Client: The target is a type II toxin-antitoxin system RelE/ParE family toxin from Paracoccus. Its largely helical site mixes greasy side chains with charged ones, mostly acidic. How can a nanobody cover the first kind while accommodating the second?

Target sequence: MGHILSEPAEEDYLQLYIEGVALFGRRQAEAYLDRLDRVLDLIGDNPLLGAVRGHLPGAPRSHLAGSHVILWDVAPDGTAFILRIRHQREDWQG

Starting nanobody: EVQLVESGGGLVQAGGSLRLSCAASGFTDNRYVTTWYRQAPGKEREWVAAITVDGGAYYADSVKGRFTISRDNSKNTVYLQMNSLKPEDTAVYYCNVVRFSRGRGMEDYWGQGTQVTVSS

Backbone model:
Amino acid sequence: MGHILSEPAEEDYLQLYIEGVALFGRRQAEAYLDRLDRVLDLIGDNPLLGAVRGHLPGAPRSHLAGSHVILWDVAPDGTAFILRIRHQREDWQG
Amino acid sequence: EVQLVESGGGLVQAGGSLRLSCAASGFTDNRYVTTWYRQAPGKEREWVAAITVDGGAYYADSVKGRFTISRDNSKNTVYLQMNSLKPEDTAVYYCNVVRFSRGRGMEDYWGQGTQVTVSS
Repeated sequence: MGHILSEPAEEDYLQLYIEGVALFGRRQAEAYLDRLDRVLDLIGDNPLLGAVRGHLPGAPRSHLAGSHVILWDVAPDGTAFILRIRHQREDWQG
Repeated sequence: EVQLVESGGGLVQAGGSLRLSCAASGFTDNRYVTTWYRQAPGKEREWVAAITVDGGAYYADSVKGRFTISRDNSKNTVYLQMNSLKPEDTAVYYCNVVRFSRGRGMEDYWGQGTQVTVSS
């Protein structure tokens, strides 16, 4: 079990970091990422956690992390495959 | 192995221009973000400008309108064009590259720094 970031999710993670640095400075951006990482770990340990988003393609699961939403699928081996990490105010819902 | 080579620093008169480069090697793709920081003597290192994987640019208020960050993915190089330079821009400028590596998480790399000196 555990989690893996897709390439789009890796890019979302980096985008989040750089925006955090620009808005709040490096220290605050890293603290936010530490909290995000803890939520990612929670999802990896509990891949059936969160709300199923049946209206989105593939019916992914979702969970909040601060002001962002993590979307993931559960792989056949139980791994949480992280699809996106999007800001709550972005048009990721469709 | 990853290497960052900074260049373009030097001595320039106030009102002048310089273009800094951060050339990255050892990466297998262009999926990384780059940030320029600077540190003046006796001051803390401060954030200057950043560029995302897909080319979005961010600037500190002190340099908006004067500095432009850009990237050339064919050369794995990020540029910082510095116009209308002021004595308070005098600092060592550092390039920081951040990427995500599966198995190791977020990784960052730093250049050695390049001196920019703006005389009045």

Consultant: All structures and binding changes here come from a prediction model, not from measurement. Numbering runs sequentially along each chain, without an antibody scheme. Initially, the binder's Val33, Ala50 and Tyr58 meet target Ile18, while its Val98, Phe100 and Met106 cover the region around target Tyr13 and Tyr17.

Client: Is T52P harmful or helpful to the complex?

Consultant: Roughly neutral, by prediction. In CDR2, Thr52 rests against target Gln15, whereas proline meets Ile18. Nearby contacts reshuffle with no net benefit, so the starting design stays.

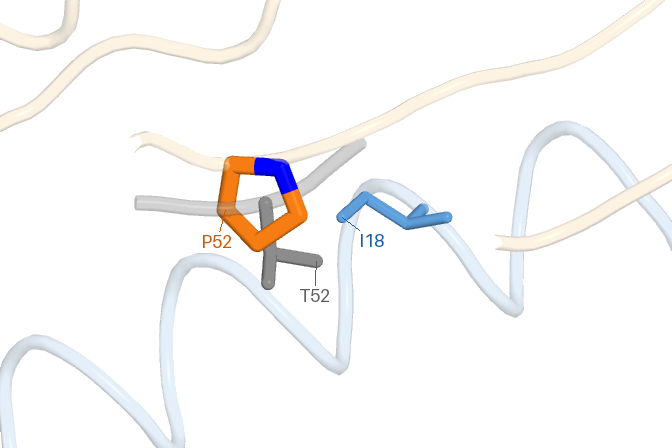
T52P beside target Ile18, with the old binder overlaid on the new pose, the old side chain gray, the new one orange and target residues blue. Here and below, any dashes link polar atoms that lie close in one sampled model; the description keeps to bonds found in a majority of the models.

Client: Is R102A an upgrade over the running best?

Consultant: No, it's a predicted sideways move. Arg102 in CDR3 only grazes target Ile4 and Glu10, so alanine, with no steady contact, probably gives up little.

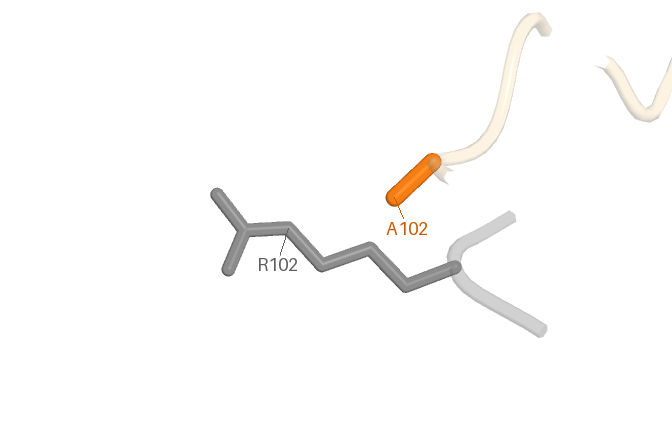
R102A, with the old binder overlaid and no target residue near enough to draw.

Client: What does V98M do to affinity?

Consultant: It sharply reduces predicted affinity. Val98 in CDR3 lies against target Tyr17, and with methionine the model finds no reliable pose. The longer side chain may not fit there.

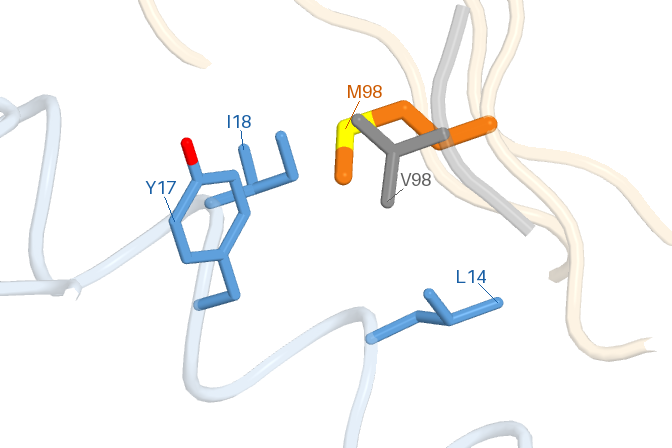
V98M with target Leu14, Tyr17 and Ile18.

Client: Claim: the D54G variant binds better than the running best. Agree or disagree?

Consultant: Agree, it is predicted to bind better, and it becomes the running best. Asp54 in CDR2 skims target Gln15, while glycine skims Glu11. The pose shifts, bringing binder Val33 onto target Leu14 and Tyr17. Removing a carboxylate near an acidic helix, or freeing the backbone, may allow this.

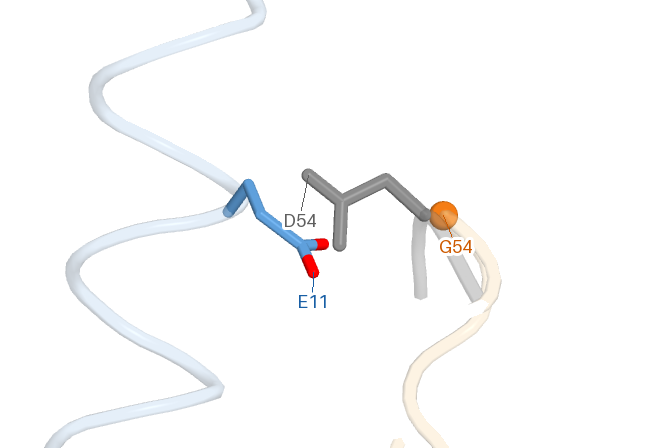
D54G beside target Glu11, with the old binder overlaid on the new pose.

Client: Does Y58E harm or help the complex?

Consultant: It helps, in the prediction, and is carried forward. Tyr58 in CDR2 now contacts target Gln15 and Ile18; glutamate lies along Ile18, Glu19 and Ala22. Its charge near Glu19 should be unfavorable, so the benefit may come from shedding the bulky ring.

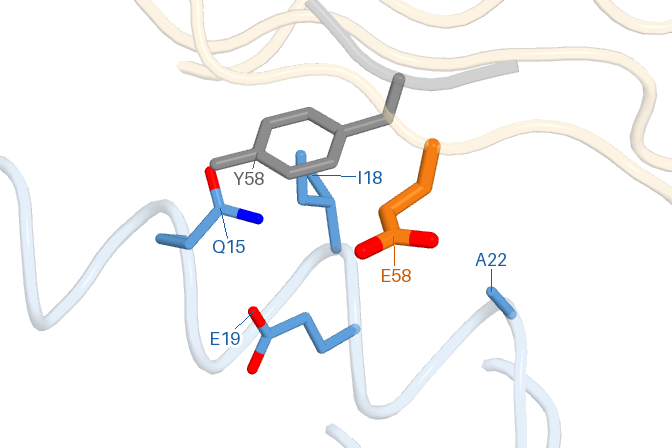
Y58E with target Gln15, Ile18, Glu19 and Ala22.

Client: Is R31V+V53S+R102N+G105R an upgrade?

Consultant: Yes, a predicted upgrade, and all four substitutions are kept. In CDR1, Val31 contacts target Glu10 and Leu14, where arginine met Glu10 and Tyr13. Ser53, like valine before it, hardly reaches the target.

CDR3 positions 102 and 105 go from no steady contact to polar attachments. Asn102 hydrogen-bonds to the backbone of target His3 and Leu5 and rests on Ile4, while Arg105 forms a salt bridge with target Glu30, despite nearby Arg26. No single substitution can take the credit.

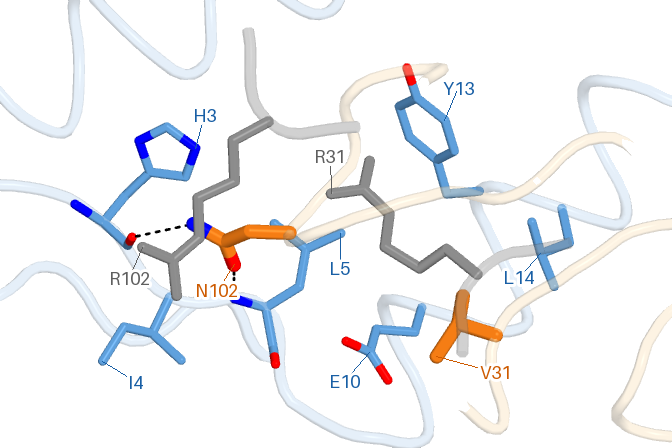
R31V+R102N with target His3, Ile4, Leu5, Glu10, Tyr13 and Leu14.

Client: How does G56S affect affinity?

Consultant: It leaves predicted affinity about the same. Gly56 in CDR2 only brushes the helix, whereas serine hydrogen-bonds to target Glu11 and Gln15. Binder Arg105 loses its salt bridge, though, and exposed hydrogen bonds often gain little over those with water.

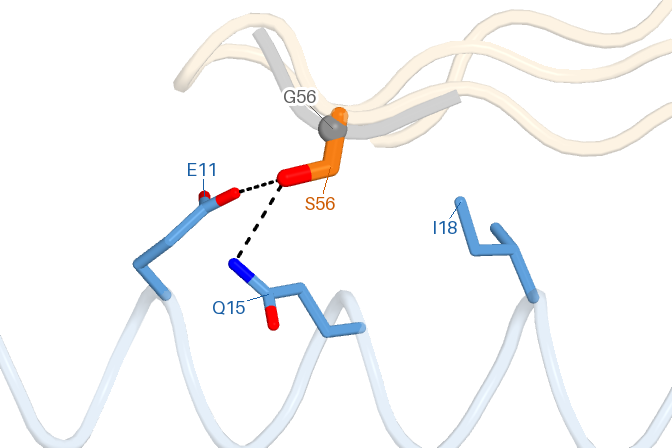
G56S with target Glu11, Gln15 and Ile18.

Client: Claim: A57T gives a better binder. Do you agree?

Consultant: I disagree; it's modelled as about equal. Both side chains at this CDR2 position scarcely reach target Gln15 and Ile18. Binder Gly56 gains a backbone hydrogen bond to target Glu11, while Arg105 loses its salt bridge.

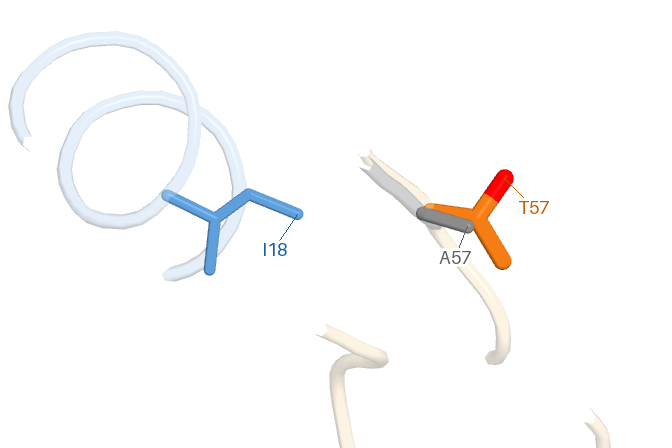
A57T beside target Ile18.

Client: Is V33I harmful or helpful?

Consultant: Neither, according to the model. Isoleucine at this CDR1 position covers the same target residues as valine: Leu14, Tyr17 and Ile18. The extra carbon seems to fit without adding anything, and binder Asp108 loses its salt bridge to target Arg26.

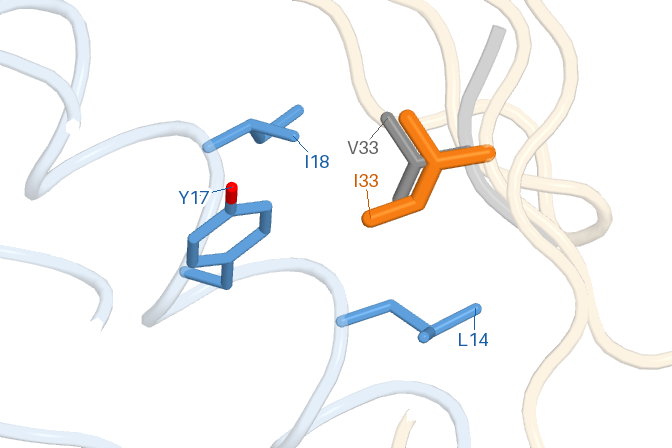
V33I with target Leu14, Tyr17 and Ile18.

Client: Is V33W an upgrade over the running best?

Consultant: No, it's a large predicted downgrade. Tryptophan keeps target Leu14 and Tyr17 but trades Ile18 for Leu33. Binder Phe100 loses Tyr17, and Arg105 switches from target Glu30 to Asp37. The big ring probably disrupts packing that suits a compact side chain.

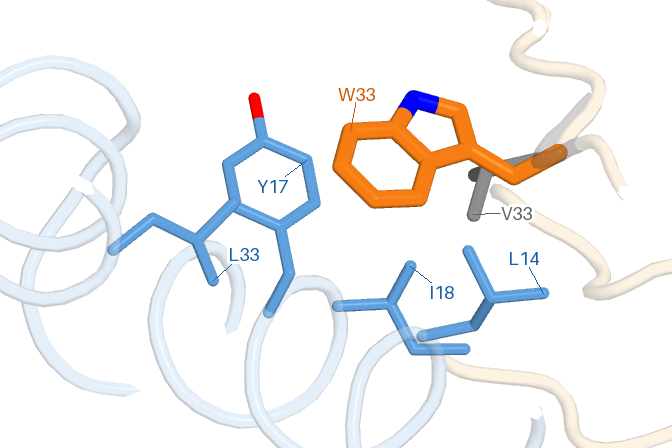
V33W with target Leu14, Tyr17, Ile18 and Leu33.

Client: What does N96Y do to affinity?

Consultant: The model expects little change. Asn96, at the base of CDR3, grazes target Arg26; tyrosine lies against it and forms a hydrogen bond. Binder Asp108 loses its bridge to that arginine, so one partner may simply replace another.

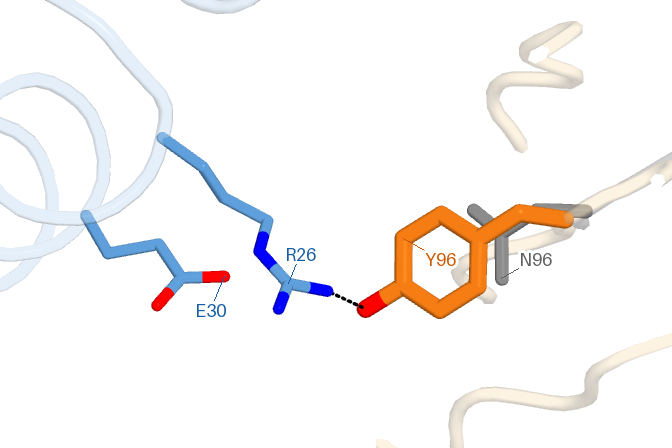
N96Y with target Arg26 and Glu30.

Client: Claim: G56R+N96I+F100H+R104E beats the running best. Agree or disagree?

Consultant: Disagree; it is predicted to bind far worse. Arg56 gains a hydrogen bond to target Gln15, while Ile96 loses asparagine's faint contact with Arg26. Phe100 spans target Tyr13, Leu14 and Tyr17, but the more polar histidine retains only Tyr13. Reversing the charge at binder position 104 removes a salt bridge to target Asp41. These last two losses are plausible causes, though neither is isolated.

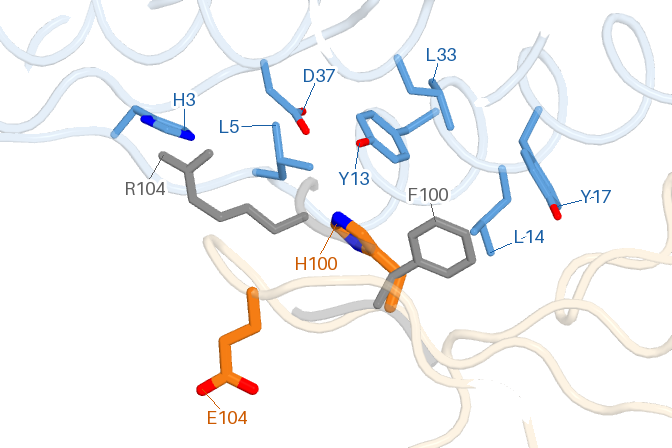
F100H+R104E with target residues including Tyr13, Leu14, Tyr17 and Asp37.

Client: Does T52V hurt or help the complex?

Consultant: It hurts, by prediction. In the running best, Thr52 contacts target Leu14 and Ile18 and hydrogen-bonds to Glu11. Valine is similar in shape and keeps the packing but lacks the hydroxyl, which points to the lost bond. Thr52 makes no such bond in the starting pose, perhaps explaining why proline is tolerated there.

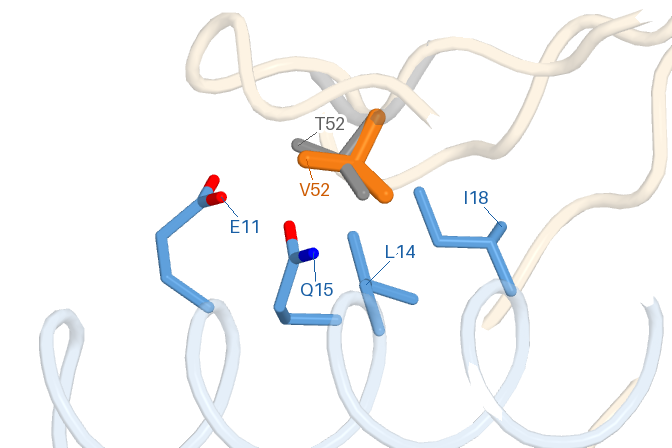
T52V with target Glu11, Leu14, Gln15 and Ile18.

Client: Is R105K an upgrade?

Consultant: No, the model sees a sideways move. Like arginine, lysine lies against target Glu30 and near Arg26, but it makes no salt bridge. That bridge therefore looks dispensable.

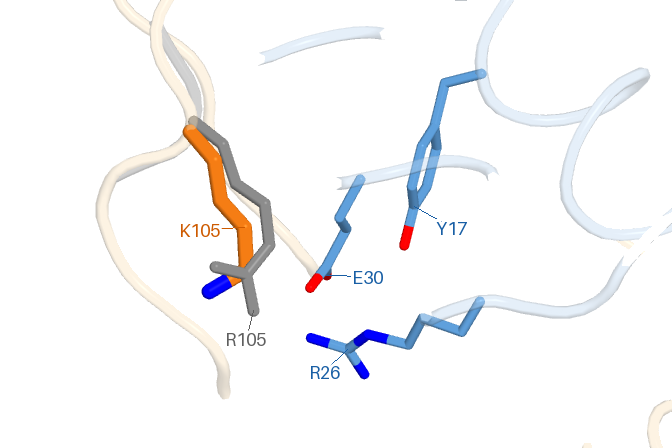
R105K with target Tyr17, Arg26 and Glu30.

Client: What happens to affinity with V33I+F100R+G103A+D108G?

Consultant: Predicted affinity falls steeply. Ile33 keeps valine's contacts and is neutral alone, so suspicion falls on CDR3. Arg100 retains target Tyr13 but loses Leu14 and Tyr17. Ala103 lacks glycine's backbone hydrogen bond to Tyr13, and Gly108 cannot bridge to target Arg26. Binder Asn102 also loses both bonds to the target strand. The loop seems to come loose, though the blame cannot be divided.

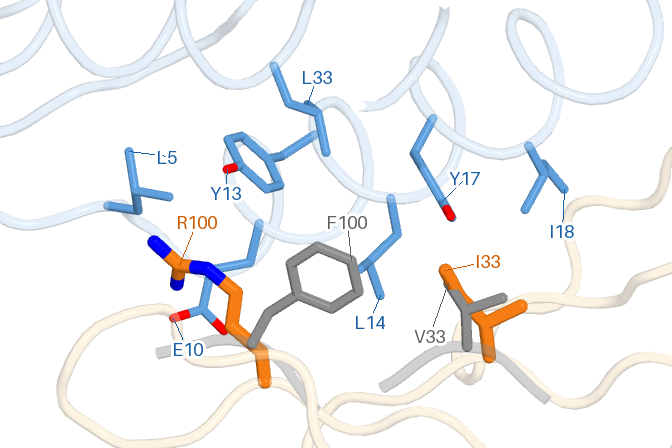
V33I+F100R with target residues including Tyr13, Leu14, Tyr17 and Ile18.

Client: Claim: the A57L variant is a better binder. Your view?

Consultant: I disagree; predicted binding is about equal. Leucine, like alanine and threonine, only skirts target Gln15 and Ile18. Extra hydrophobic bulk apparently finds little to cover here.

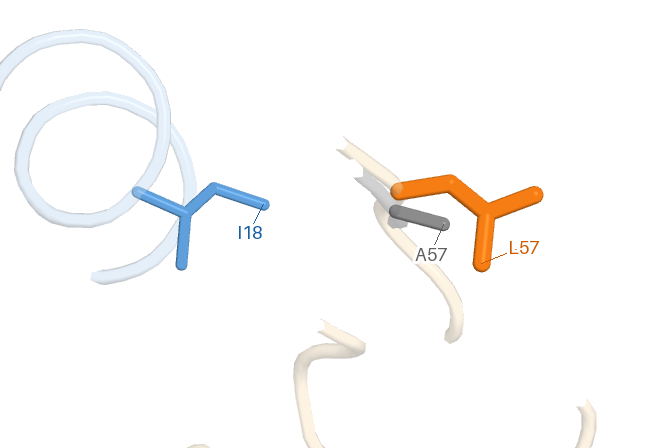
A57L beside target Ile18.

Client: Is E58A harmful or helpful?

Consultant: Roughly neutral in the model. Alanine keeps target Ile18 and gives up Glu19 and Ala22, but also removes the like-charge pairing with Glu19. This fits the idea that glutamate's advantage over tyrosine comes from losing the ring.

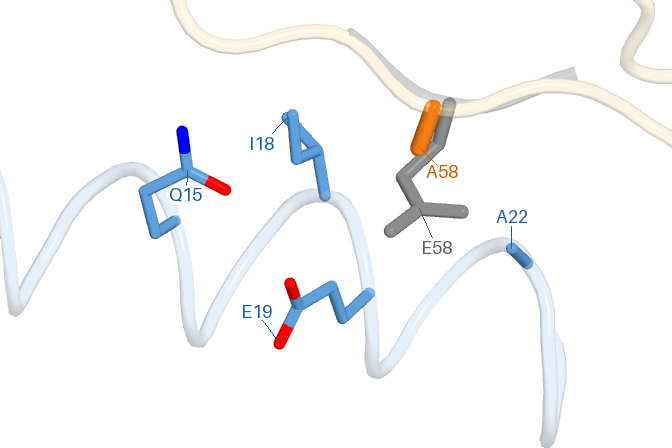
E58A with target Gln15, Ile18, Glu19 and Ala22.

Client: Is Y32H an upgrade over the running best?

Consultant: No, it's computed as a sideways move. Either ring at this CDR1 position has only a glancing contact with target Leu14, so probably little is at stake.

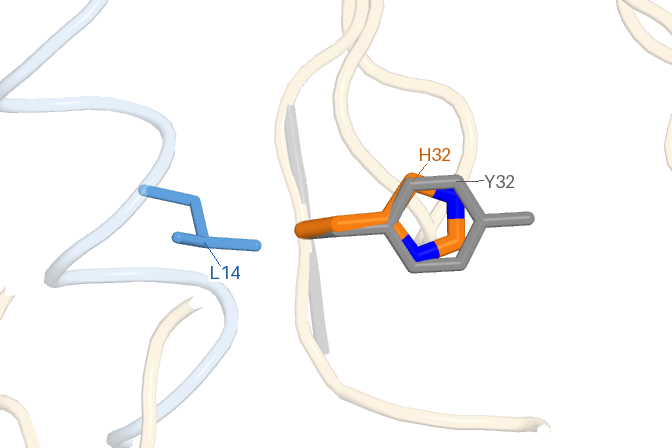
Y32H beside target Leu14.

Client: Which design is best overall?

Consultant: The candidate carrying R31V+V53S+D54G+Y58E+R102N+G105R. It is predicted to bind far better than the start, with a confidently modelled interface.

Final nanobody: EVQLVESGGGLVQAGGSLRLSCAASGFTDNVYVTTWYRQAPGKEREWVAAITSGGGAEYADSVKGRFTISRDNSKNTVYLQMNSLKPEDTAVYYCNVVRFSNGRRMEDYWGQGTQVTVSS

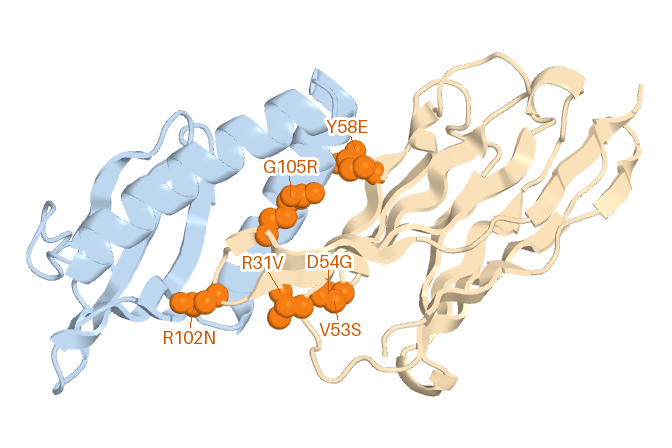
The whole final complex, with the target pale blue, the binder pale orange and side chains that differ from the start as orange spheres.

Client: So what does this target want from a binder?

Consultant: The predictions favor close hydrophobic cover of target Tyr13, Leu14, Tyr17 and Ile18. On the binder, that means valine or isoleucine at 33 and phenylalanine at 100, supported by Val31 and Ala50, with framework Trp47 on target Val21 and Ala22.

Around that patch, they favor the Thr52 hydroxyl and Gly54 backbone facing target Glu11, and glutamate or alanine at binder position 58. The best design also uses Asn102 on the target strand, the Gly103 backbone on Tyr13 and Arg104 on Asp41, though their separate contributions to it are unresolved. The salt bridges from binder Arg105 and Asp108 appear expendable, and the single substitutions at 32, 56, 57 and 96 gain nothing.

The predictions argue against tryptophan at binder position 33, methionine at 98 and valine at 52. Polar or charged replacements for Phe100 are also suspect, although that evidence comes only from combined substitutions.